User: The target is the HTH-type transcriptional repressor ComR from Pseudovibrio: MSPSRPRGRPRLFDKDEALNTIQRIFWENGYSATSLDQISAETRINRPSLYATFGSKKDMYIKCLEHFAEMMGKRTEAAILSETDISRGLEKVFMQAMEIYRPKASKSDGGPMGCFVTCTAPSEAGADEEIKEVLKMVLDKIDQTMRETVEAAIKDQKVQPKQTAKITGNLLGCLLNGLSLRARSGTSRDELELTAKAGIEQILA

The starting nanobody, numbered sequentially along its chain, is: QLQLVESGGGLVQAGGSMRLSCAASRNIVNYVMGWHRQAPGKQRELVAKIRPKTPRYADSVKGRFTISRDNTKNTVYLQMNSLKVEDTAVYYCAAREFFGIDEYWGQGTQVTVSS

Structure prediction before any mutation:
Amino acid sequence: MSPSRPRGRPRLFDKDEALNTIQRIFWENGYSATSLDQISAETRINRPSLYATFGSKKDMYIKCLEHFAEMMGKRTEAAILSETDISRGLEKVFMQAMEIYRPKASKSDGGPMGCFVTCTAPSEAGADEEIKEVLKMVLDKIDQTMRETVEAAIKDQKVQPKQTAKITGNLLGCLLNGLSLRARSGTSRDELELTAKAGIEQILA
Amino acid sequence: QLQLVESGGGLVQAGGSMRLSCAASRNIVNYVMGWHRQAPGKQRELVAKIRPKTPRYADSVKGRFTISRDNTKNTVYLQMNSLKVEDTAVYYCAAREFFGIDEYWGQGTQVTVSS
């Protein structure tokens, strides 16, 4: 049996829906430009309830960063496993990322563009050691996934890149991050996709 | 399932020191570890948390409390110095895996600071 609601306490809300709204706000505006009052207004959740559920503004932001990174990581793993050829698997990974960074269904002037993590966290990393550490962990996870994918393909004799698996993987990670920046600046999805395909080919060649 | 067991609580005089320990049932390398507390009639509040390198503290305990972790022993510590009566609470160890949503909590240990 659910406990009775205490007097004066706000109604319960869907935590996942609230977190998605908070993520969109941070994604659009960045951490420093987002206020707790803006979050409260857009979620329709008062500040005491937000704090009780998610913690401080920094706690909210970091939870959003990690949640986004986990979602992207799961999509990446699924894409790689769905293809036997590394080039097709990596193209699928990059095309799925471009869907998020530069959605075709979205209007060009609406919604967030680029990767939530790489477009918002770096500006905070110089002054905030915890955000810096989270950013590093996300980027390292991306690079590690790319390295492992390349290493497996080398072992299976499917590719023979000019660089080590470590460097080749790092280059793929850098390409993805560069495409994120270009998406944020408004580069069309078609151009991003062509650049992704060409970049993957060059890096694996 | 990650299990957390706190120890080290008890009675201490104001101005004194105490160290809490939290033993985890498995490897904590990939976890954000932390301590929360709940005083009678109050809401549970964060005291300190620690990522692999970066600790963070509630304003009320900065400079007095130190969180540390020993991944080889699967243990997290809270060194509490210059204790005040208002630090009296049940202290809970908490853990959350990086990029995960599930939180794990210990049963709590009582800290009582007498004047």
């Amino acid at each position: 049996m659910s406990p009775s609601r205490p007097r004066g306490r706000p109604r319960l809300f869907d935590k996942d829906e609230a977190l998605n709204t908070i993520q969109r706000i941070f994604w659009e505006n960045g951490y420093s430009a987002t206020s707790l009052d803006q979050i409260s207004a857009e979620t329709r959740i008062n500040r005491p309830s937000l704090y009780a559920t998610f913690g401080s503004k920094k706690d909210m932001y970091i939870k959003c960063l990690e949640h986004f990174a986990e979602m992207m990581g799961k999509r990446t793993e699924a894409a790689i496993l769905s293809e036997t050829d590394i080039s097709r698997g990596l193209e699928k990974v990059f095309m799925q990322a471009m869907e998020i960074y530069r959605p075709k269904a979205s209007k060009s002037d609406g919604g967030p563009m680029g990767c939530f993590v790489t477009c918002t966290a770096p500006s905070e990393a110089g002054a905030d050691e915890e955000i810096k550490e989270v950013l590093k962990m996300v980027l390292d996870k991306i690079d590690q996934t790319m390295r492992e994918t390349v290493e497996a393909a080398i072992k299976d004799q499917k590719v023979q890149p000019k660089q080590t698996a470590k460097i080749t993987g790092n280059l793929l990670g850098c390409l993805l991050n560069g495409l994120s920046l270009r998406a944020r600046s408004g580069t069309s999805r078609d151009e991003l996709e062509l650049t992704a395909k060409a970049g993957i080919e060059q890096i694996l060649a | 399932q990650l299990q957390l067991v706190e120890s080290g609580g008890g009675l201490v005089q104001a101005g004194g020191s105490m160290r809490l320990s939290c033993a985890a049932s498995r490897n904590i390398v990939n976890y954000v570890m932390g301590w929360h507390r709940q005083a009678p009639g109050k809401q549970r509040e964060l005291v300190a948390k620690i990522r692999p390198k970066t600790p963070r503290y509630a304003d009320s305990v900065k400079g007095r409390f130190t969180i540390s972790r020993d991944n080889t022993k699967n243990t997290v510590y809270l060194q509490m110095n210059s204790l005040k009566v208002e630090d009296t609470a049940v202290y809970y160890c908490a853990a959350r895996e990086f990029f995960g949503i599930d939180e794990y909590w210990g049963q709590g240990t009582q800290v009582t600071v007498s004047s």

Model: All structures and binding outcomes here are computed predictions, not measurements.

User: The binder's P52, in CDR2, only grazes target E133. Should I expect P52K to boost binding?

Model: No, expect essentially no change. K52 and binder R51 settle against target M137, but the pose shifts and R51 loses its salt bridge to target E130. Gain and loss may cancel, and the starting design remains the parent.

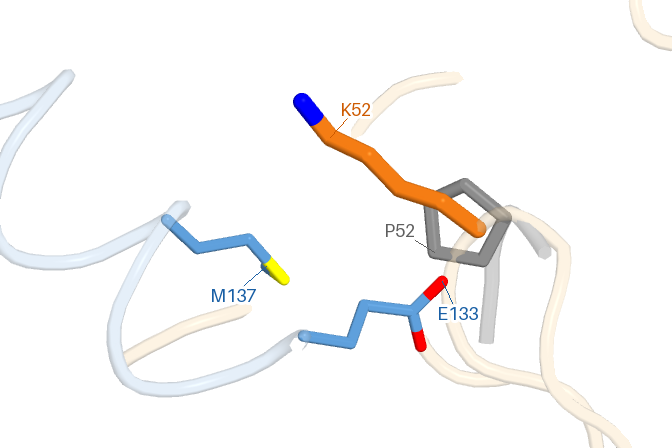
P52K beside target E133 and M137, with the old side chain gray, the new one orange and target residues blue. Only one of the repeated predictions is pictured each time, with dashes for its possible hydrogen bonds; some don't hold up in repeat predictions, and the text doesn't count them.

User: P52K/G100K adds an edit in CDR3, where G100 hardly reaches target E70. What is your best estimate: does it strengthen, weaken or preserve binding?

Model: Strengthens it greatly, by this estimate. K52 again rests on target M137, and K100 forms a salt bridge with target E70. Nearby, binder F99 gains a backbone hydrogen bond to target E66, and I101 meets target L19. Since P52K alone is neutral, G100K probably drives the gain by anchoring CDR3 to an acidic stretch of helix. This mutant becomes the parent.

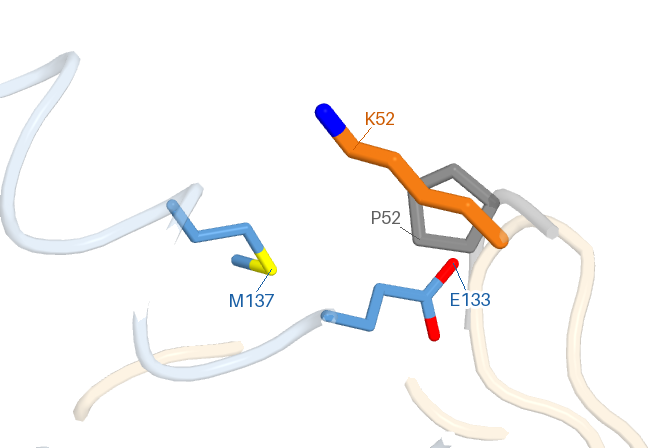
The P52K edit of this pair, with target E133 and M137.

User: Binder R51, in CDR2, pairs with target E66 and lies against E133, V134 and M137. In CDR3, E103 pairs with target K63. Does R51N/E103T make a better binder?

Model: No, it predicts as a worse one. N51 hydrogen-bonds to target E133, while T103 finds no lasting partner. The lost charge pairing may be responsible, though the edits' effects cannot be separated. The parent stays.

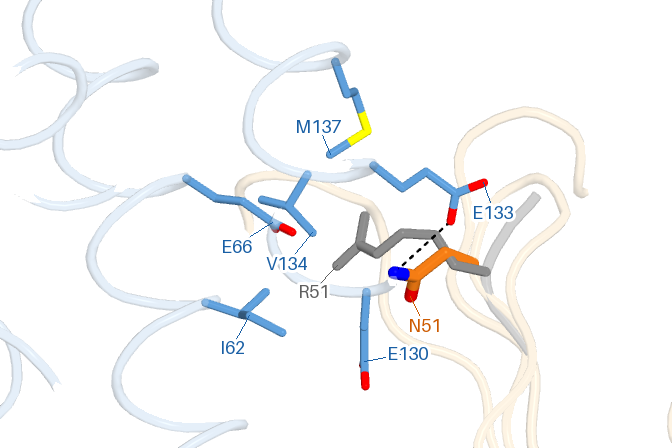
R51N among target E66, E130, E133, V134 and M137.

User: Binder M33, in CDR1, has no stable target contact, and E103 has its bridge to target K63. Is M33L/E103D worth synthesizing for tighter binding?

Model: Yes, likely worth it, as predicted binding improves. L33 also makes no steady contact, and D103 keeps the bridge, so the contacts don't explain the gain. Either edit could contribute, and both enter the parent.

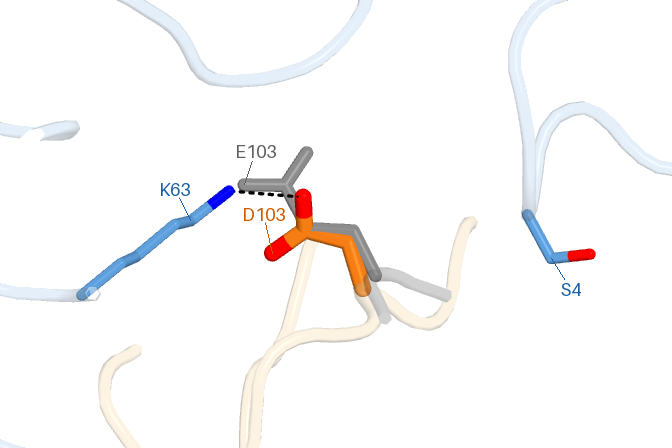
E103D with target S4 and K63.

User: Binder R51 now pairs with target E66 and leans on E133 and V134. Classify R51K as affinity-enhancing, affinity-reducing or neutral.

Model: Strongly affinity-reducing, as modelled. Lysine keeps the salt bridge but not the packing. Hydrogen bonds also vanish from binder Q43, L46 and K53 to target P48, Y51 and E133, respectively. Despite the conserved charge, lysine seems to seat the binder differently. The edit is dropped.

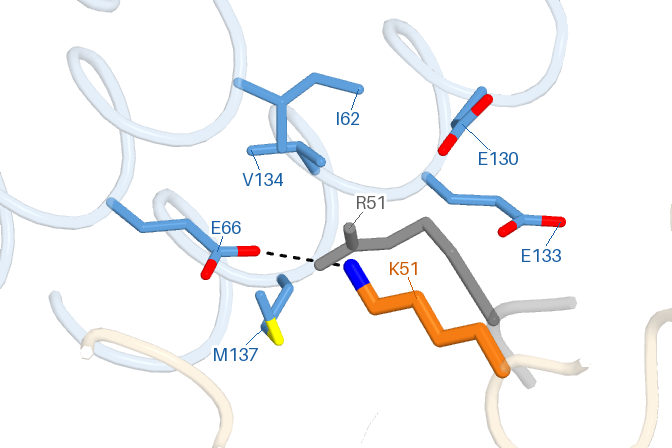
R51K with target E66, E133 and V134 among its neighbors.

User: Binder K52 rests on target M137, and I101, in CDR3, on target L19 and H67. Does K52P/I101S make a weaker binder?

Model: Yes, it is predicted to be weaker. Proline only brushes target E133 and M137, serine holds no steady contact, and the pose shifts. Lost hydrophobic packing at 101 is a plausible cause, though this mutant doesn't isolate it. The parent stands.

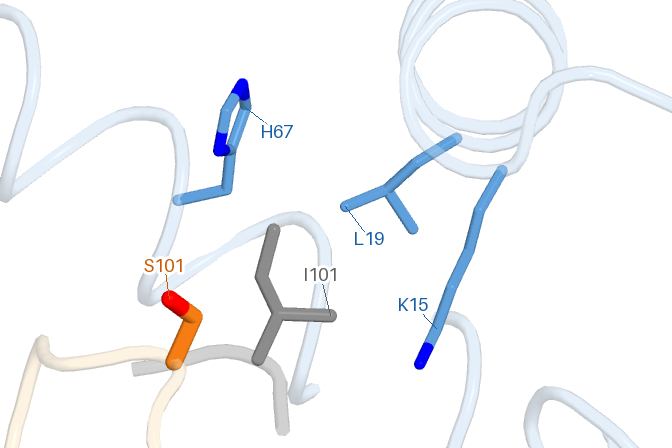
I101S near target K15, L19 and H67.

User: K49 in CDR2 bridges to target D59. R96 in CDR3 bridges to target E66 while lying against the like-charged K63. Should I expect K49H/R96N to boost binding?

Model: No, expect a decline. H49 hydrogen-bonds to target E130, N96 has no stable partner, and binder D102 loses its bridge to target K15. Removing positive charges probably suits this acidic surface poorly. Neither edit is kept.

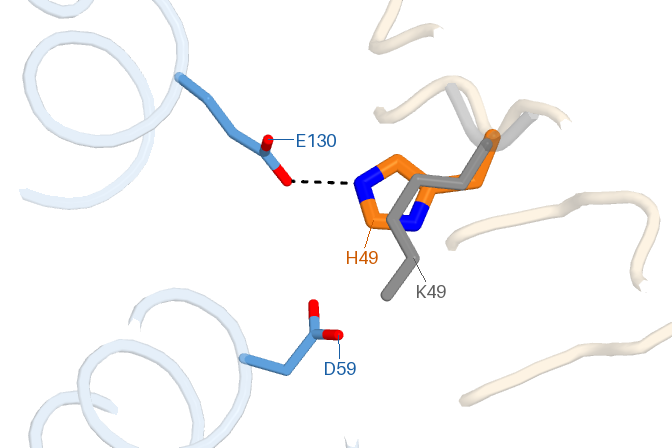
K49H with target D59 and E130.

User: Binder K52 contacts target M137, and D103 pairs with target K63. Would you estimate that K52Y/D103N strengthens, weakens or preserves binding?

Model: Weakens it sharply, by this estimate. No reliable binding arrangement emerges, so there are no new contacts to interpret. Added bulk at 52 or lost charge at 103 could be the cause. The parent is unchanged.

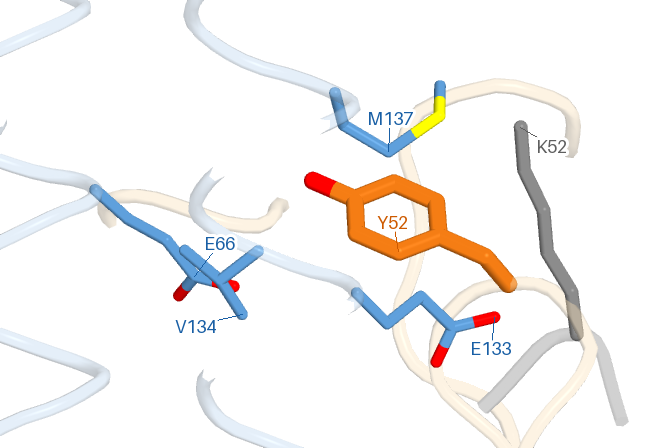
K52Y with target E66, E133, V134 and M137.

User: K53 in CDR2 makes a backbone hydrogen bond to target E133, and binder R96 contacts target K63 and E66. Does K53N/R96W make a better binder?

Model: No, a far worse one is predicted, and its placement on the target is uncertain. Tryptophan cannot replace arginine's salt bridge and may crowd the site, but K53N could also contribute. Both are discarded.

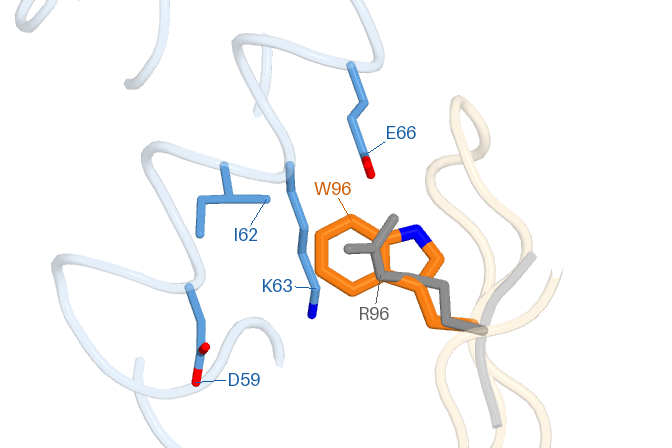
R96W with target D59, I62, K63 and E66.

User: F99 in CDR3 nestles among target E66, A69, E70, M137, V138 and K141, while I101 touches target L19 and H67. Is F99Y/I101L worth making for tighter binding?

Model: No, it is expected to bind much worse. Of those neighbors, Y99 retains only target E66 and E70, while L101 lies against target K15, L19 and K63. Tyrosine's hydroxyl may fit poorly in the partly hydrophobic pocket, although leucine could also displace the loop. The parent stays.

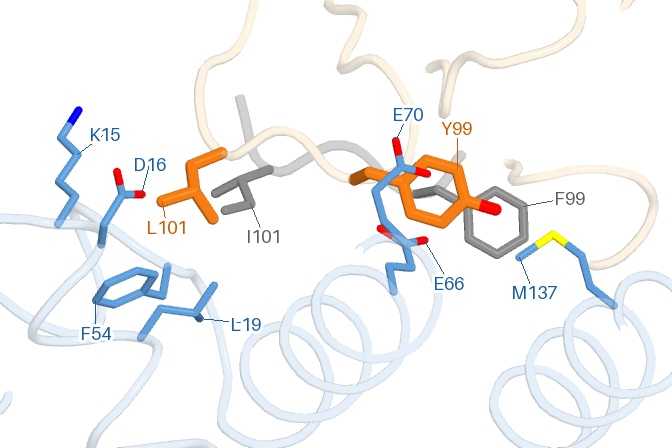
F99Y/I101L with target K15, L19, E66, E70 and M137.

User: Binder R51 and D103 form salt bridges with target E66 and K63, respectively. Is R51K/D103Q affinity-enhancing, affinity-reducing or neutral?

Model: Severely affinity-reducing in the prediction, with no trustworthy pose. R51K is already damaging alone, so this says little about glutamine at 103. Neither edit carries forward.

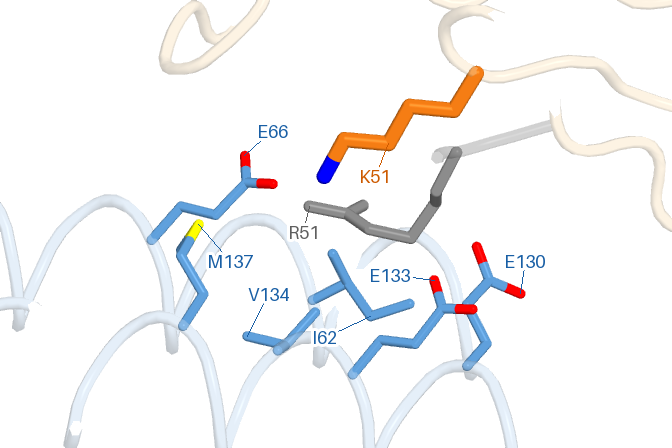
The R51K edit of this pair, near target E66, E133 and V134.

User: Binder F99 occupies the pocket by target A69 and M137, and K100 pairs with target E70, close to K74. Does F99Y/K100R make a weaker binder?

Model: Yes, much weaker as computed. Y99 touches only target E70, and R100 loses the bridge, merely skimming target K63. Both tyrosine mutants lose the pocket contacts, which suggests a preference for phenylalanine, though neither tests F99Y alone. The parent stands.

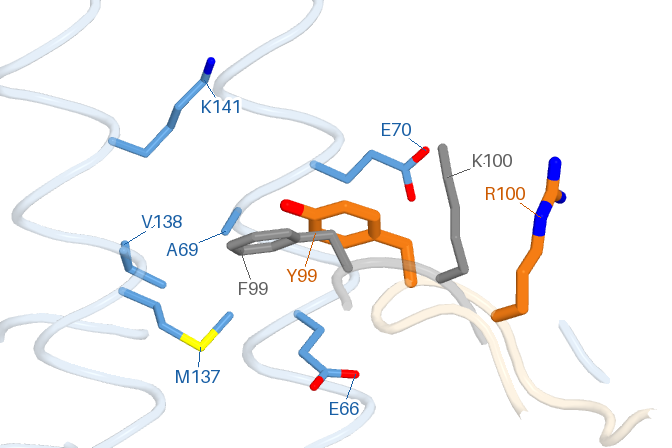
F99Y/K100R with target E66, A69, E70, M137, V138 and K141.

User: Binder R51 contacts target E66, E133 and V134. T54, also in CDR2, sits against target E129 and E130 and hydrogen-bonds to E133. Should I expect a boost from R51K/T54S?

Model: No, expect a steep decline. The complex is too uncertain to describe, and R51K could account for the loss, leaving the role of threonine's methyl group unresolved. Both edits are dropped.

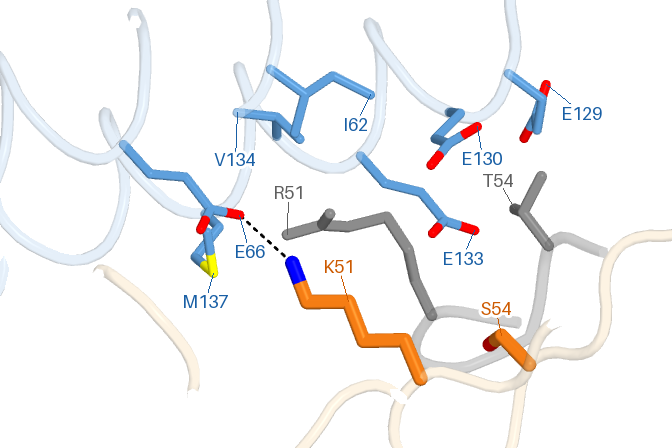
R51K/T54S with target E66, E129, E130, E133 and V134.

User: R51G removes the side chain that pairs with target E66 and leans on E133 and V134. Does it strengthen, weaken or preserve binding, at your best estimate?

Model: Strengthens it, by this estimate. G51 scarcely meets target E133, but binder K52 and T54 gain backbone hydrogen bonds to that residue, and R56 settles against target E130. Glycine may let CDR2 adopt a closer fit than arginine, lysine or asparagine allows, outweighing the lost bridge. This mutant becomes the parent.

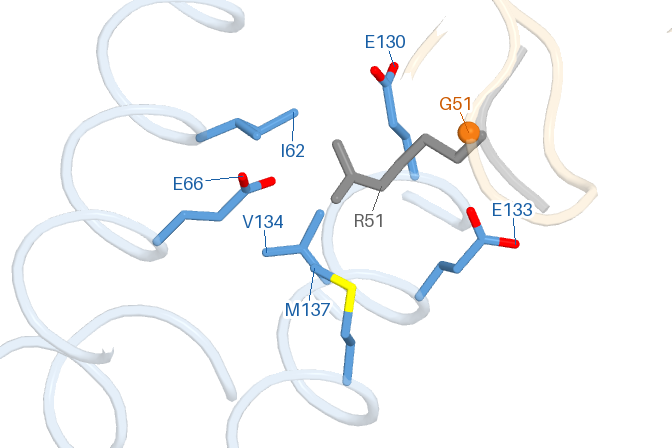
R51G among target E66, E130, E133, V134 and M137.

User: Binder K52 now holds target E133 through its backbone and rests on M137, while D103 pairs with target K63. Does K52R/D103E make a better binder?

Model: No, a worse one by prediction. R52 keeps both contacts, but E103 only grazes target K63. The lost bridge is a plausible cause, though glutamate forms it in an earlier parent and arginine may share the blame. The parent is retained.

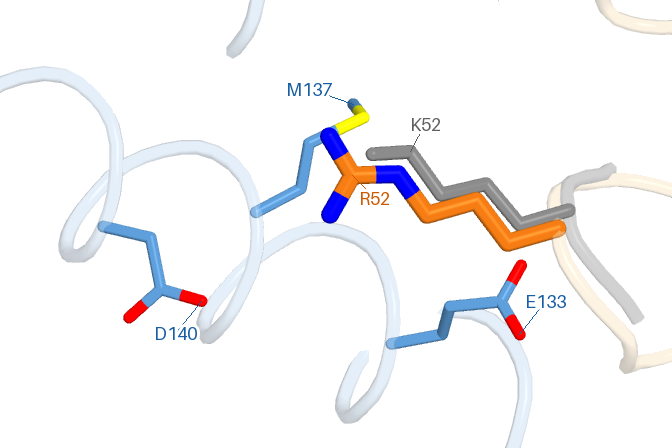
K52R with target E133, M137 and D140.

User: Which design is best overall, and what does this target want from a binder?

Model: The best is M33L/R51G/P52K/G100K/E103D, with a confidently modelled interface and far better predicted binding than the start: QLQLVESGGGLVQAGGSMRLSCAASRNIVNYVLGWHRQAPGKQRELVAKIGKKTPRYADSVKGRFTISRDNTKNTVYLQMNSLKVEDTAVYYCAAREFFKIDDYWGQGTQVTVSS

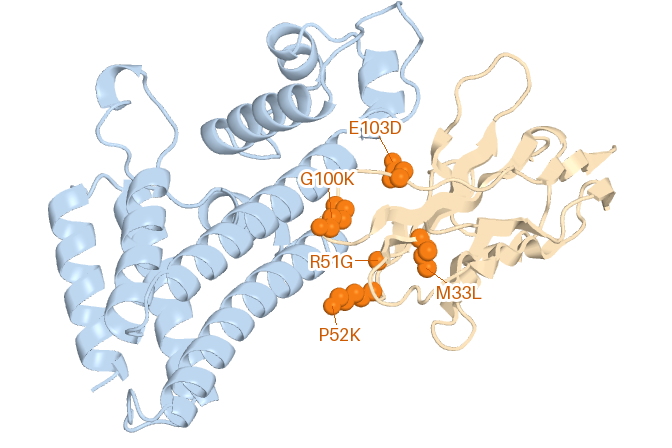
The final complex, with the target pale blue, the binder pale orange and side chains that differ from the start as orange spheres.

The predictions favor positive side chains facing the target's acidic helices: binder K49 and R56 at target D59, R56 also at E130, R96 at E66, and K100 at E70. Binder aspartates 102 and 103 complement target K15 and K63.

They also favor nonpolar packing, with binder F99 in the pocket by target A69 and M137, F98 and the long K52 side chain against M137, and I101 against target L19. In CDR2, glycine is preferred at 51, with the backbone of residues 52 to 54 gripping target E133.

The clearest thing to avoid is lysine at 51. Tyrosine at 99, serine at 101 and charge removal at 49, 96 or 103 also look unfavorable, though only paired edits support this. Even conservative swaps can be costly to predicted binding here.